# Shaping a minibinder against a bacterial tyrosine phosphatase

The target is a protein-tyrosine-phosphatase from a Phycisphaerae bacterium, possibly a single domain of a longer protein.

Target sequence: MTSIRRVLFVCMGNICRSPMGEALLRHHVSEQNLEGIEIDSAGIGGWHAGEPPDPRMRETARRYGVIVRGEARKITRSDLTSFDLILCSDADILGQVRSLGASKDRARLMLDCHPELAGSDVPDPYYGGDEGFEAVYSMLDEACLNLVEMLRNDSV

The binder is a largely helical miniprotein of 86 residues.

Starting sequence: EEEEEEDEDEEFSEEEIRYIMRQMESWLKAYEKLARKRKNPKKLRKLKRVFKVWRKWMQRIWKRNGGDGFSDYFDRWIEEMDRLER

Here is the predicted structure of the unmutated complex.
Amino acid sequence: MTSIRRVLFVCMGNICRSPMGEALLRHHVSEQNLEGIEIDSAGIGGWHAGEPPDPRMRETARRYGVIVRGEARKITRSDLTSFDLILCSDADILGQVRSLGASKDRARLMLDCHPELAGSDVPDPYYGGDEGFEAVYSMLDEACLNLVEMLRNDSV
Amino acid sequence: EEEEEEDEDEEFSEEEIRYIMRQMESWLKAYEKLARKRKNPKKLRKLKRVFKVWRKWMQRIWKRNGGDGFSDYFDRWIEEMDRLER
């Protein structure tokens, strides 16, 4: 059985896209009573290690009742074997995660589960103002809703 | 408060500029994909505003770093978004 139980979200710095994906998946698995899913996030770079998620992203999520917590950390080699599914913010991050040794079966794009944007990158909202954070929230929310269903059915 | 630690005087490396340009391309590609699927016009308008905010930021940063080459590039992307809405 190749049941997925441990999911890692990865972006560049682990302060916007990956902690948002983590929080949204955690929120939706809880809302839908899907147990046994461990969720974390990490960054390719360590520049923000120890920092909380970006306050603008936290405020965006808060308006929808979603709590974004944690401290940024750099991805490690052990992450590549510990997590059953590694969801990358964009193709560049996906390439880097695979270059570190992640198998193609485990590493995919965050939006691969999105109903309309499969295969697309999650754009970095950093310079996009409030509407950038709202758009990224919406993209990840829609993808995570489908991901929960796929996790429930073992069809990721 | 927000003005503290702002990037007003920051100089961007060549790698950072390439990263930022790739992110703007990602916003445009999301717009194109949704526009081709005849999706909710509200989503399209929100994405266009995101792109315009990114453009304003990059023009300001680019000027501070002594460059002026991004304007025509951004204008073509805005024109493409306008075309896709028609």

The site on the target runs from a loop (H114 to D124), through a short helical stretch carrying Y126 and Y127, into a helix bearing E131, A135, M139 and E142. It mixes acidic side chains with nonpolar patches, and the binder meets it mainly with helices 2 and 3.

All structures here are models, so every effect on binding is computed rather than measured. Each step is compared with the reference, the best design up to that point. Changes always refer to binder residues.

## Step 1: L47→F

In which direction does L47→F push predicted binding?

Result: Downward, so the reference stays.

L47, in binder helix 3, only grazes the target's A135 and M139. Phenylalanine packs against both, which looks like a sensible way to fill a nonpolar gap. The contacts do not explain the drop, though the rigid ring may be awkward to accommodate.

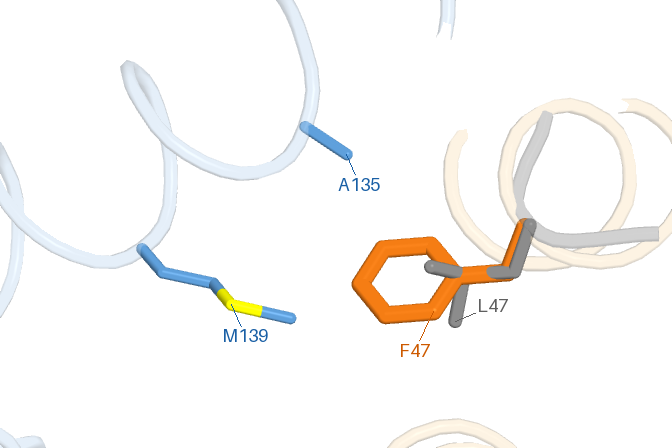
L47→F beside target A135 and M139, with the old side chain in gray, the new one in orange and target residues in blue. Dashes in these pictures mark polar contacts in a single prediction; the discussion ignores those that don't recur across predictions.

## Step 2: K46→R

Suppose we are choosing a variant to order: is K46→R expected to bind better or worse than the reference?

Result: Better, and this design becomes the reference.

K46, also in helix 3, hardly reaches the target's E131. Arginine forms a salt bridge with that glutamate and lies against E131, E134 and A135. The charge is unchanged, so the gain probably comes from arginine's longer reach and its broad guanidinium group, which pairs well with a carboxylate.

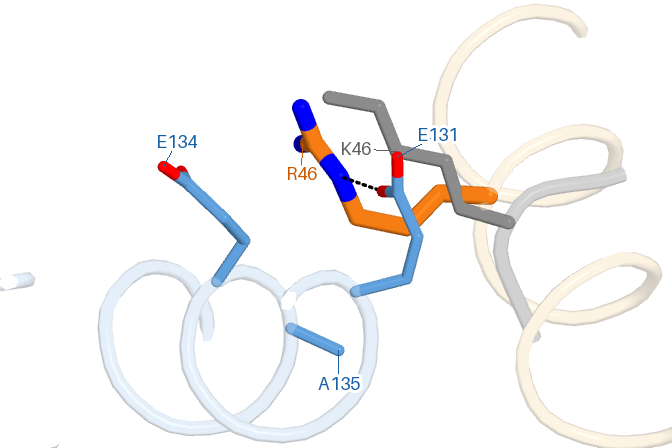
K46→R with target E131, E134 and A135.

## Step 3: E3→K, E4→F and L47→V

Would E3→K, E4→F and L47→V together be a setback?

Result: Yes, predicted binding worsens sharply, and we keep the reference.

Positions 3 and 4, in the binder's opening loop, have no lasting target contact before or after. The shorter V47 gives up leucine's light touch on target A135 and M139. Elsewhere, binder W54 gains packing on target D124, while binder L34 and N40 lose their contacts with target E116. A weaker hold on that loop may matter, but we cannot pin the drop on any one change.

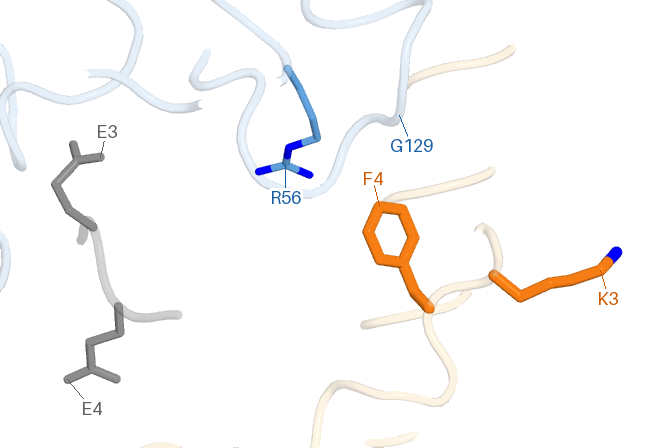
E3→K and E4→F with target R56 and G129, the old binder overlaid on the new pose.

## Step 4: V50→A

Is there any binding penalty from V50→A?

Result: Yes, the model predicts a penalty, and the change is dropped.

V50, in helix 3, rests on the target's E131 and G132. Alanine merely brushes these and G128, and binder N40 loses its hydrogen bond to target E116. Glycine offers no side chain, so the binder must supply the bulk to close the gap, and alanine is probably too small.

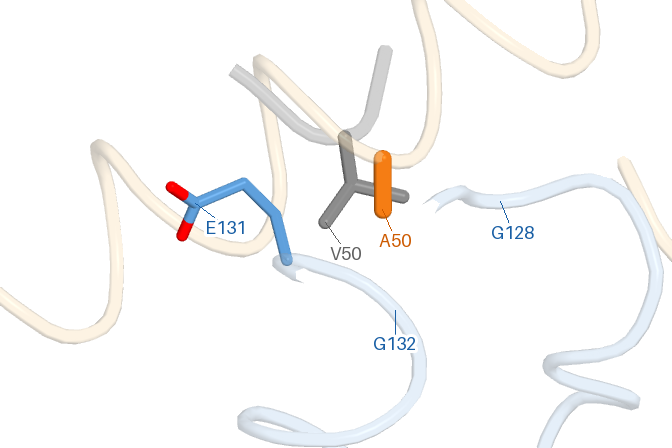
V50→A with target G128, E131 and G132.

## Step 5: F12→H, I20→L and A30→P

Which way do F12→H, I20→L and A30→P move predicted binding?

Result: Down, leaving the reference in place.

In a binder loop, F12 skims target Y127, whereas histidine makes no lasting contact. In helix 2, L20 packs on Y127 as isoleucine did, and P30 presses on target L117 and M139, which alanine only grazed. Meanwhile, binder Y19 loses its packing on target D124, and binder K33 its hydrogen bond to target S120. Proline lacks the backbone NH a helix needs, so distortion of helix 2 is a plausible cause, though this step does not isolate it.

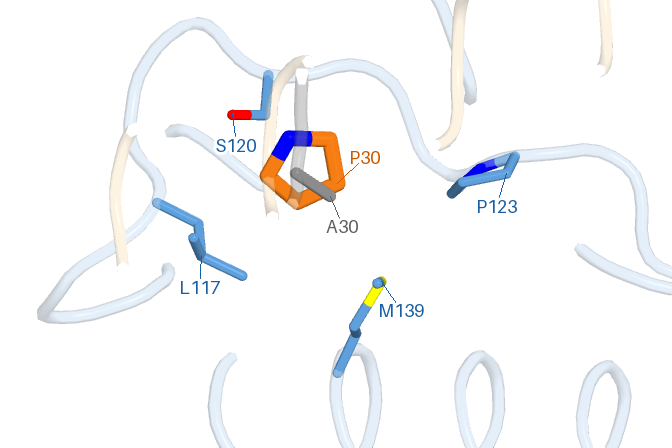
A30→P with target L117, S120, P123 and M139.

## Step 6: E5→D and L34→V

If we order the variant with E5→D and L34→V, should we expect better or worse binding?

Result: Much worse, by prediction, so neither change is kept.

Position 5, in helix 1, makes no steady target contact with either acid. L34, in helix 2, packs on the target's E116 and L117, which valine scarcely reaches. Valine is both shorter and less comfortable in a helix. That makes it the likelier culprit, although aspartate is also a poor helix former and could contribute.

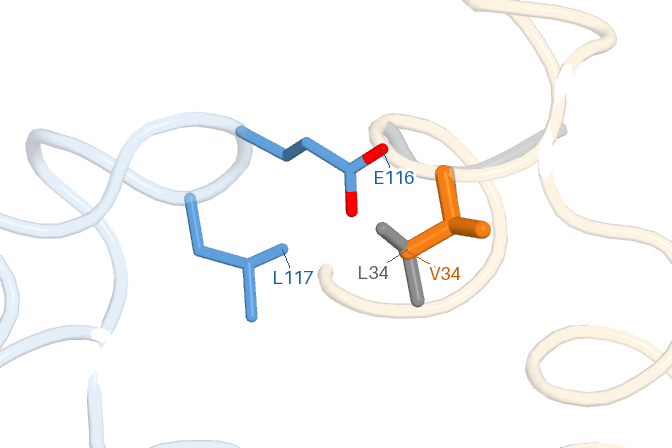
L34→V with target E116 and L117.

## Step 7: W27→Y and K37→R

Would W27→Y with K37→R set the binder back?

Result: Yes, modeled binding falls a long way, and the reference stands.

W27, in helix 2, spans the target's P123, D124, G132, A135 and V136 and hydrogen-bonds to the D124 backbone. In this model, tyrosine keeps only the packing on P123. Farther along the helix, K37 lies against target E116, while arginine hardly meets it. The losses at 27 look more serious, but this pair alone cannot separate the two changes.

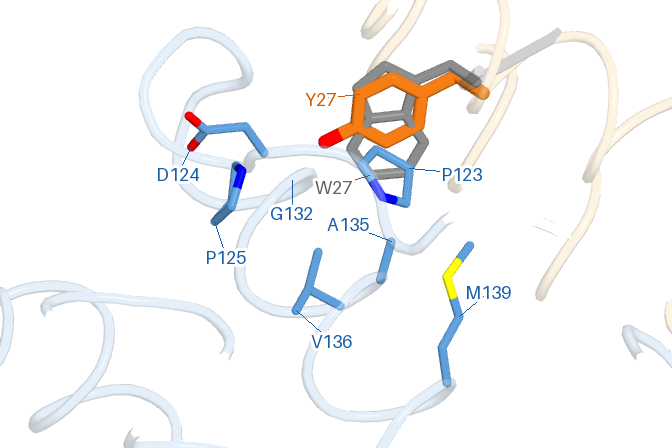
W27→Y with target P123, D124, P125, G132, A135, V136 and M139.

## Step 8: L34→F

Does L34→F carry a binding penalty?

Result: Yes, a predicted one, so leucine stays.

Phenylalanine preserves leucine's packing on target E116 and L117 and also reaches H114, so lost contact cannot explain the drop. Taken with step 6, this suggests that the spot against the target loop is selective for shape, with leucine fitting better than either a shorter branch or a flat ring.

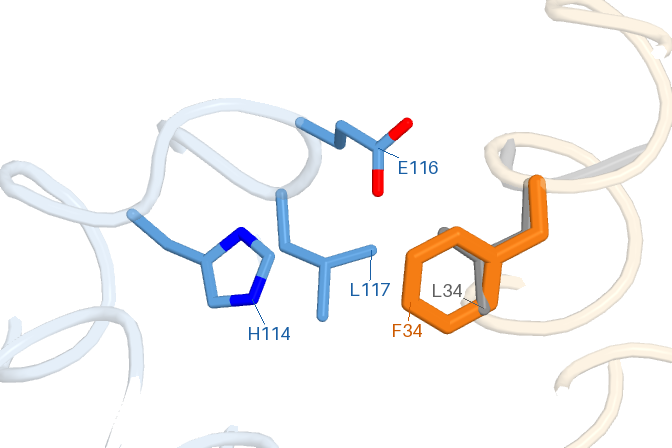
L34→F with target H114, E116 and L117.

## Step 9: E2→V

In which direction does E2→V push predicted binding?

Result: Nowhere; it stays about level, and the reference is unchanged.

Position 2 lies in the binder's opening loop, where neither glutamate nor valine holds any steady contact with the target. Trading a charge for a nonpolar group probably matters little this far from the interface.

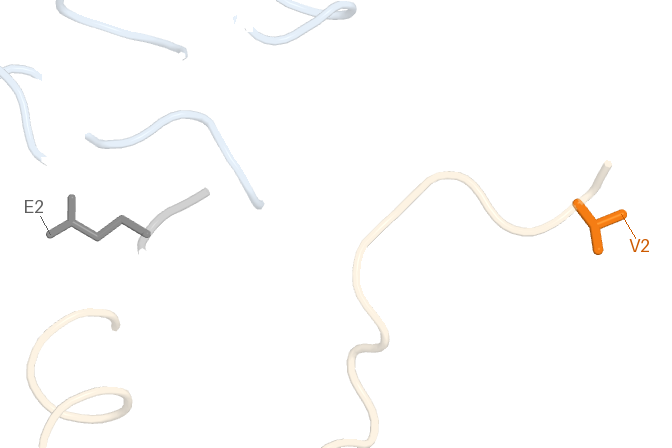
E2→V with the old binder overlaid on the new pose and no target residue close enough to draw.

## Step 10: I20→F and V53→Q

Weighing an order for I20→F with V53→Q, do we expect it to bind better or worse than the reference?

Result: Better, and both changes enter the new reference.

F20, in helix 2, packs on target Y127 as isoleucine did, now offering one aromatic ring to another. Q53, in helix 3, keeps valine's contact with target G128 and is generally better suited to a helix. Their neighbors shift too: binder W27 gains packing on target P125, and binder W54 leaves G128 to pack on target D124 and hydrogen-bond to its backbone. The gain may reflect this resettling, and the credit belongs to the pair.

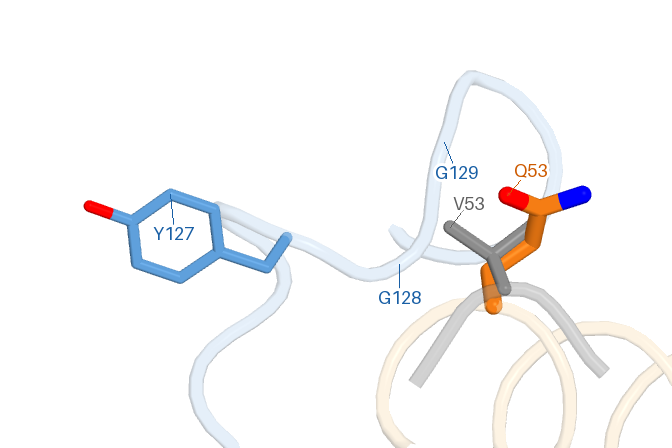
V53→Q with target Y127, G128 and G129.

## Step 11: K37→R

Would K37→R on its own lose ground?

Result: No, predicted binding more or less stands still, and we keep lysine.

Both long, positive side chains lie against target E116. This points toward W27→Y, or the combination, as the trouble in step 7, although the reference has changed since then.

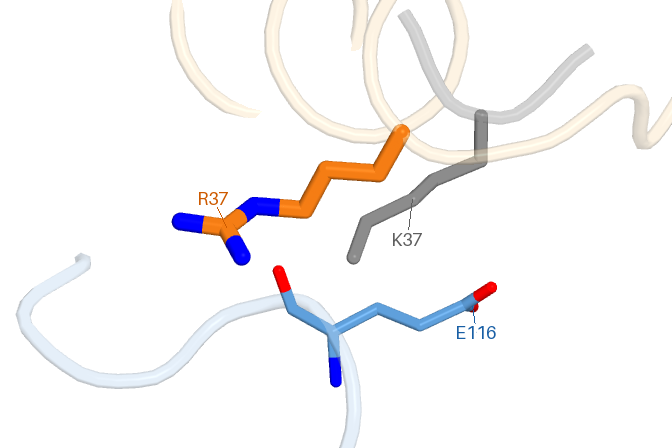
K37→R with target E116.

## Step 12: Y19→M, L47→E and R49→D

Is there a penalty for combining Y19→M, L47→E and R49→D?

Result: Yes, a large predicted penalty, and all three are discarded.

The model cannot place this binder reliably, so we can reason only from the old contacts. Y19, in helix 2, packs on target D124 and hydrogen-bonds to it, and methionine has no hydroxyl to do the same. In helix 3, E47 puts a charge where leucine bordered the target's nonpolar A135 and M139. D49 replaces an arginine salt-bridged to target E131 with an acid likely to repel it. Any or all of these could be responsible.

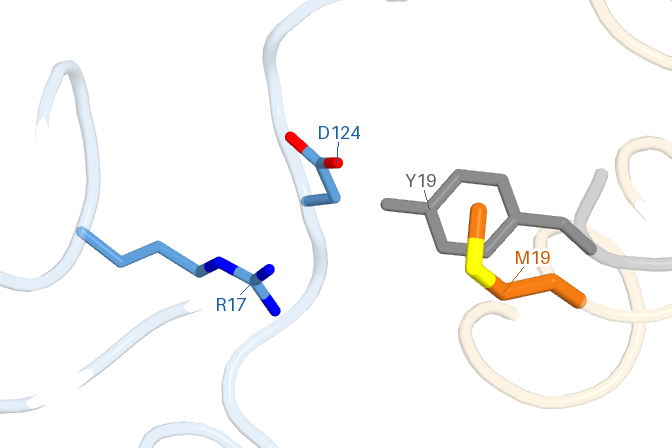
Y19→M with target R17 and D124.

## Step 13: W54→L

Which way does W54→L send predicted binding?

Result: Upward, giving us a new reference.

W54, in helix 3, packs on target D124 and Y127 and hydrogen-bonds to the D124 backbone. Leucine keeps only the Y127 contact. However, binder Y19 and Q23 now also pack on Y127, and binder R49 on target E131, while binder W27 loses target D124 and P125 packing and binder V50 loses G132. The smaller side chain may let the helices close around Y127 more comfortably, outweighing the lost hydrogen bond.

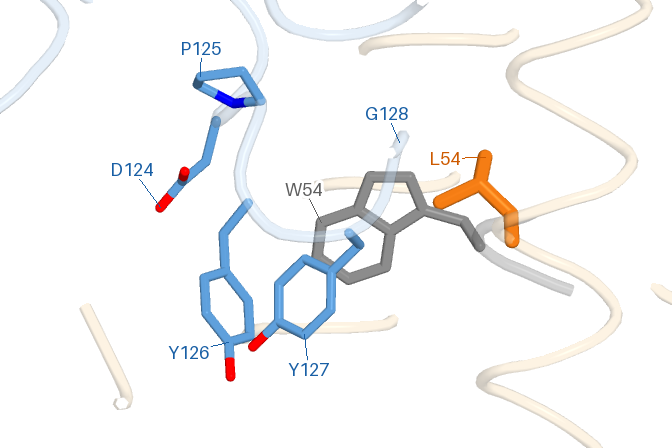
W54→L with target D124, P125, Y126, Y127 and G128.

## Step 14: W27→Y, K43→L and W77→Y

Should we expect better or worse binding if we order W27→Y, K43→L and W77→Y together?

Result: Better, by prediction, and all three are carried forward.

Y27 gives up tryptophan's packing on target G132, A135 and V136, but keeps P123 and, unlike in step 7, the hydrogen bond to the D124 backbone. In helix 3, L43 trades lysine's salt bridges with target E116 and E142 for nonpolar packing on A135. Binder N40 switches its hydrogen bond from E116 to E142, and binder R46 loses packing on target E131. Position 77, in helix 4, stays clear of the target.

No single change can claim the gain. Still, tyrosine at 27 now appears in both a losing and a winning design, so its effect probably depends on its surroundings, which now include L54.

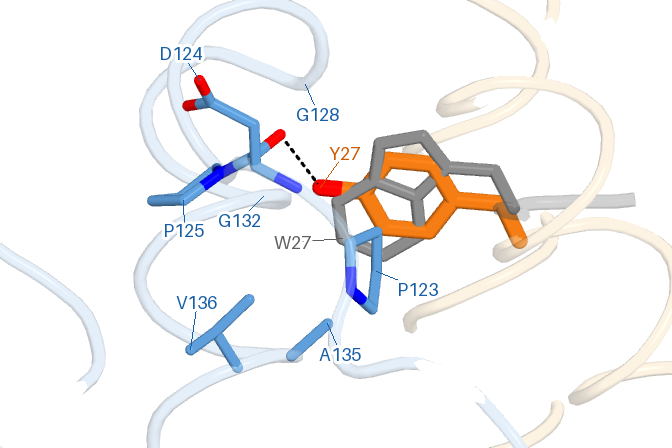
W27→Y with target P123, D124, P125, G128, G132, A135 and V136.

## Step 15: K33→R

Would K33→R be a move backward?

Result: No, predicted binding holds about steady, and the reference remains.

In helix 2, both lysine and arginine pack on target L117 and hydrogen-bond to S120 and the A118 backbone. Lysine apparently already supplies the reach and the donor group that this loop can use.

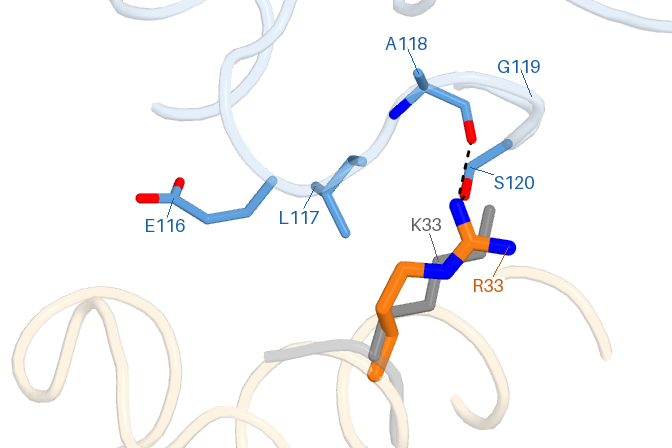
K33→R with target E116, L117, A118, G119 and S120.

## The best design and what the target wants

The best design comes from step 14 and carries I20→F, W27→Y, K43→L, K46→R, V53→Q, W54→L and W77→Y. Its interface is modeled with confidence, and it is predicted to bind far better than the starting design.

Final sequence: EEEEEEDEDEEFSEEEIRYFMRQMESYLKAYEKLARKRKNPKLLRRLKRVFKQLRKWMQRIWKRNGGDGFSDYFDRYIEEMDRLER

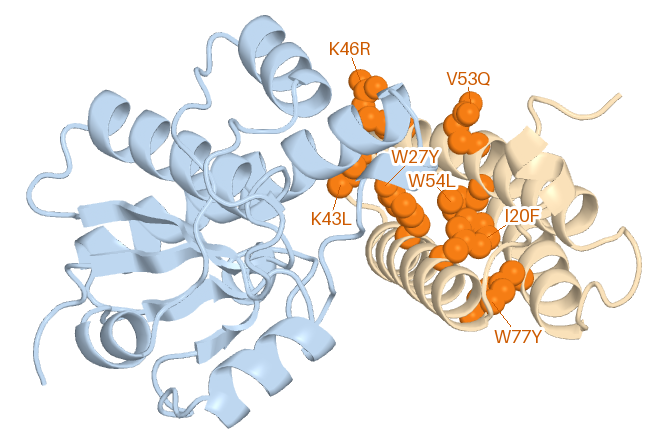
The final complex, with the target in pale blue, the binder in pale orange and side chains that differ from the start as orange spheres.

The predictions favor surrounding target Y127 with aromatic and aliphatic groups: binder Y19, F20, L54 and W57, helped by Q23. At 54, leucine is preferred to tryptophan. Target D124 takes hydrogen bonds from binder Y19 and, through its backbone, from Q23 and Y27, whose ring also rests on target P123.

Along the target's acidic helix, the models favor arginine at binder 46, which pairs with E131 and E134 in the final design, alongside R49 on E131. Binder 50 needs more bulk than alanine, and leucine at 43 can cover target A135. Against the target's E116 and L117 loop, they favor leucine at binder 34, flanked by lysine or arginine at 33 and 37.

The predictions argue against phenylalanine at binder 34 or 47, despite the added contact. With less certainty, since these came in groups, they also disfavor valine at either position, proline within helix 2, and acids at 47 and 49. Overall, they favor side chains that fit their neighbors over those that simply touch more of the target.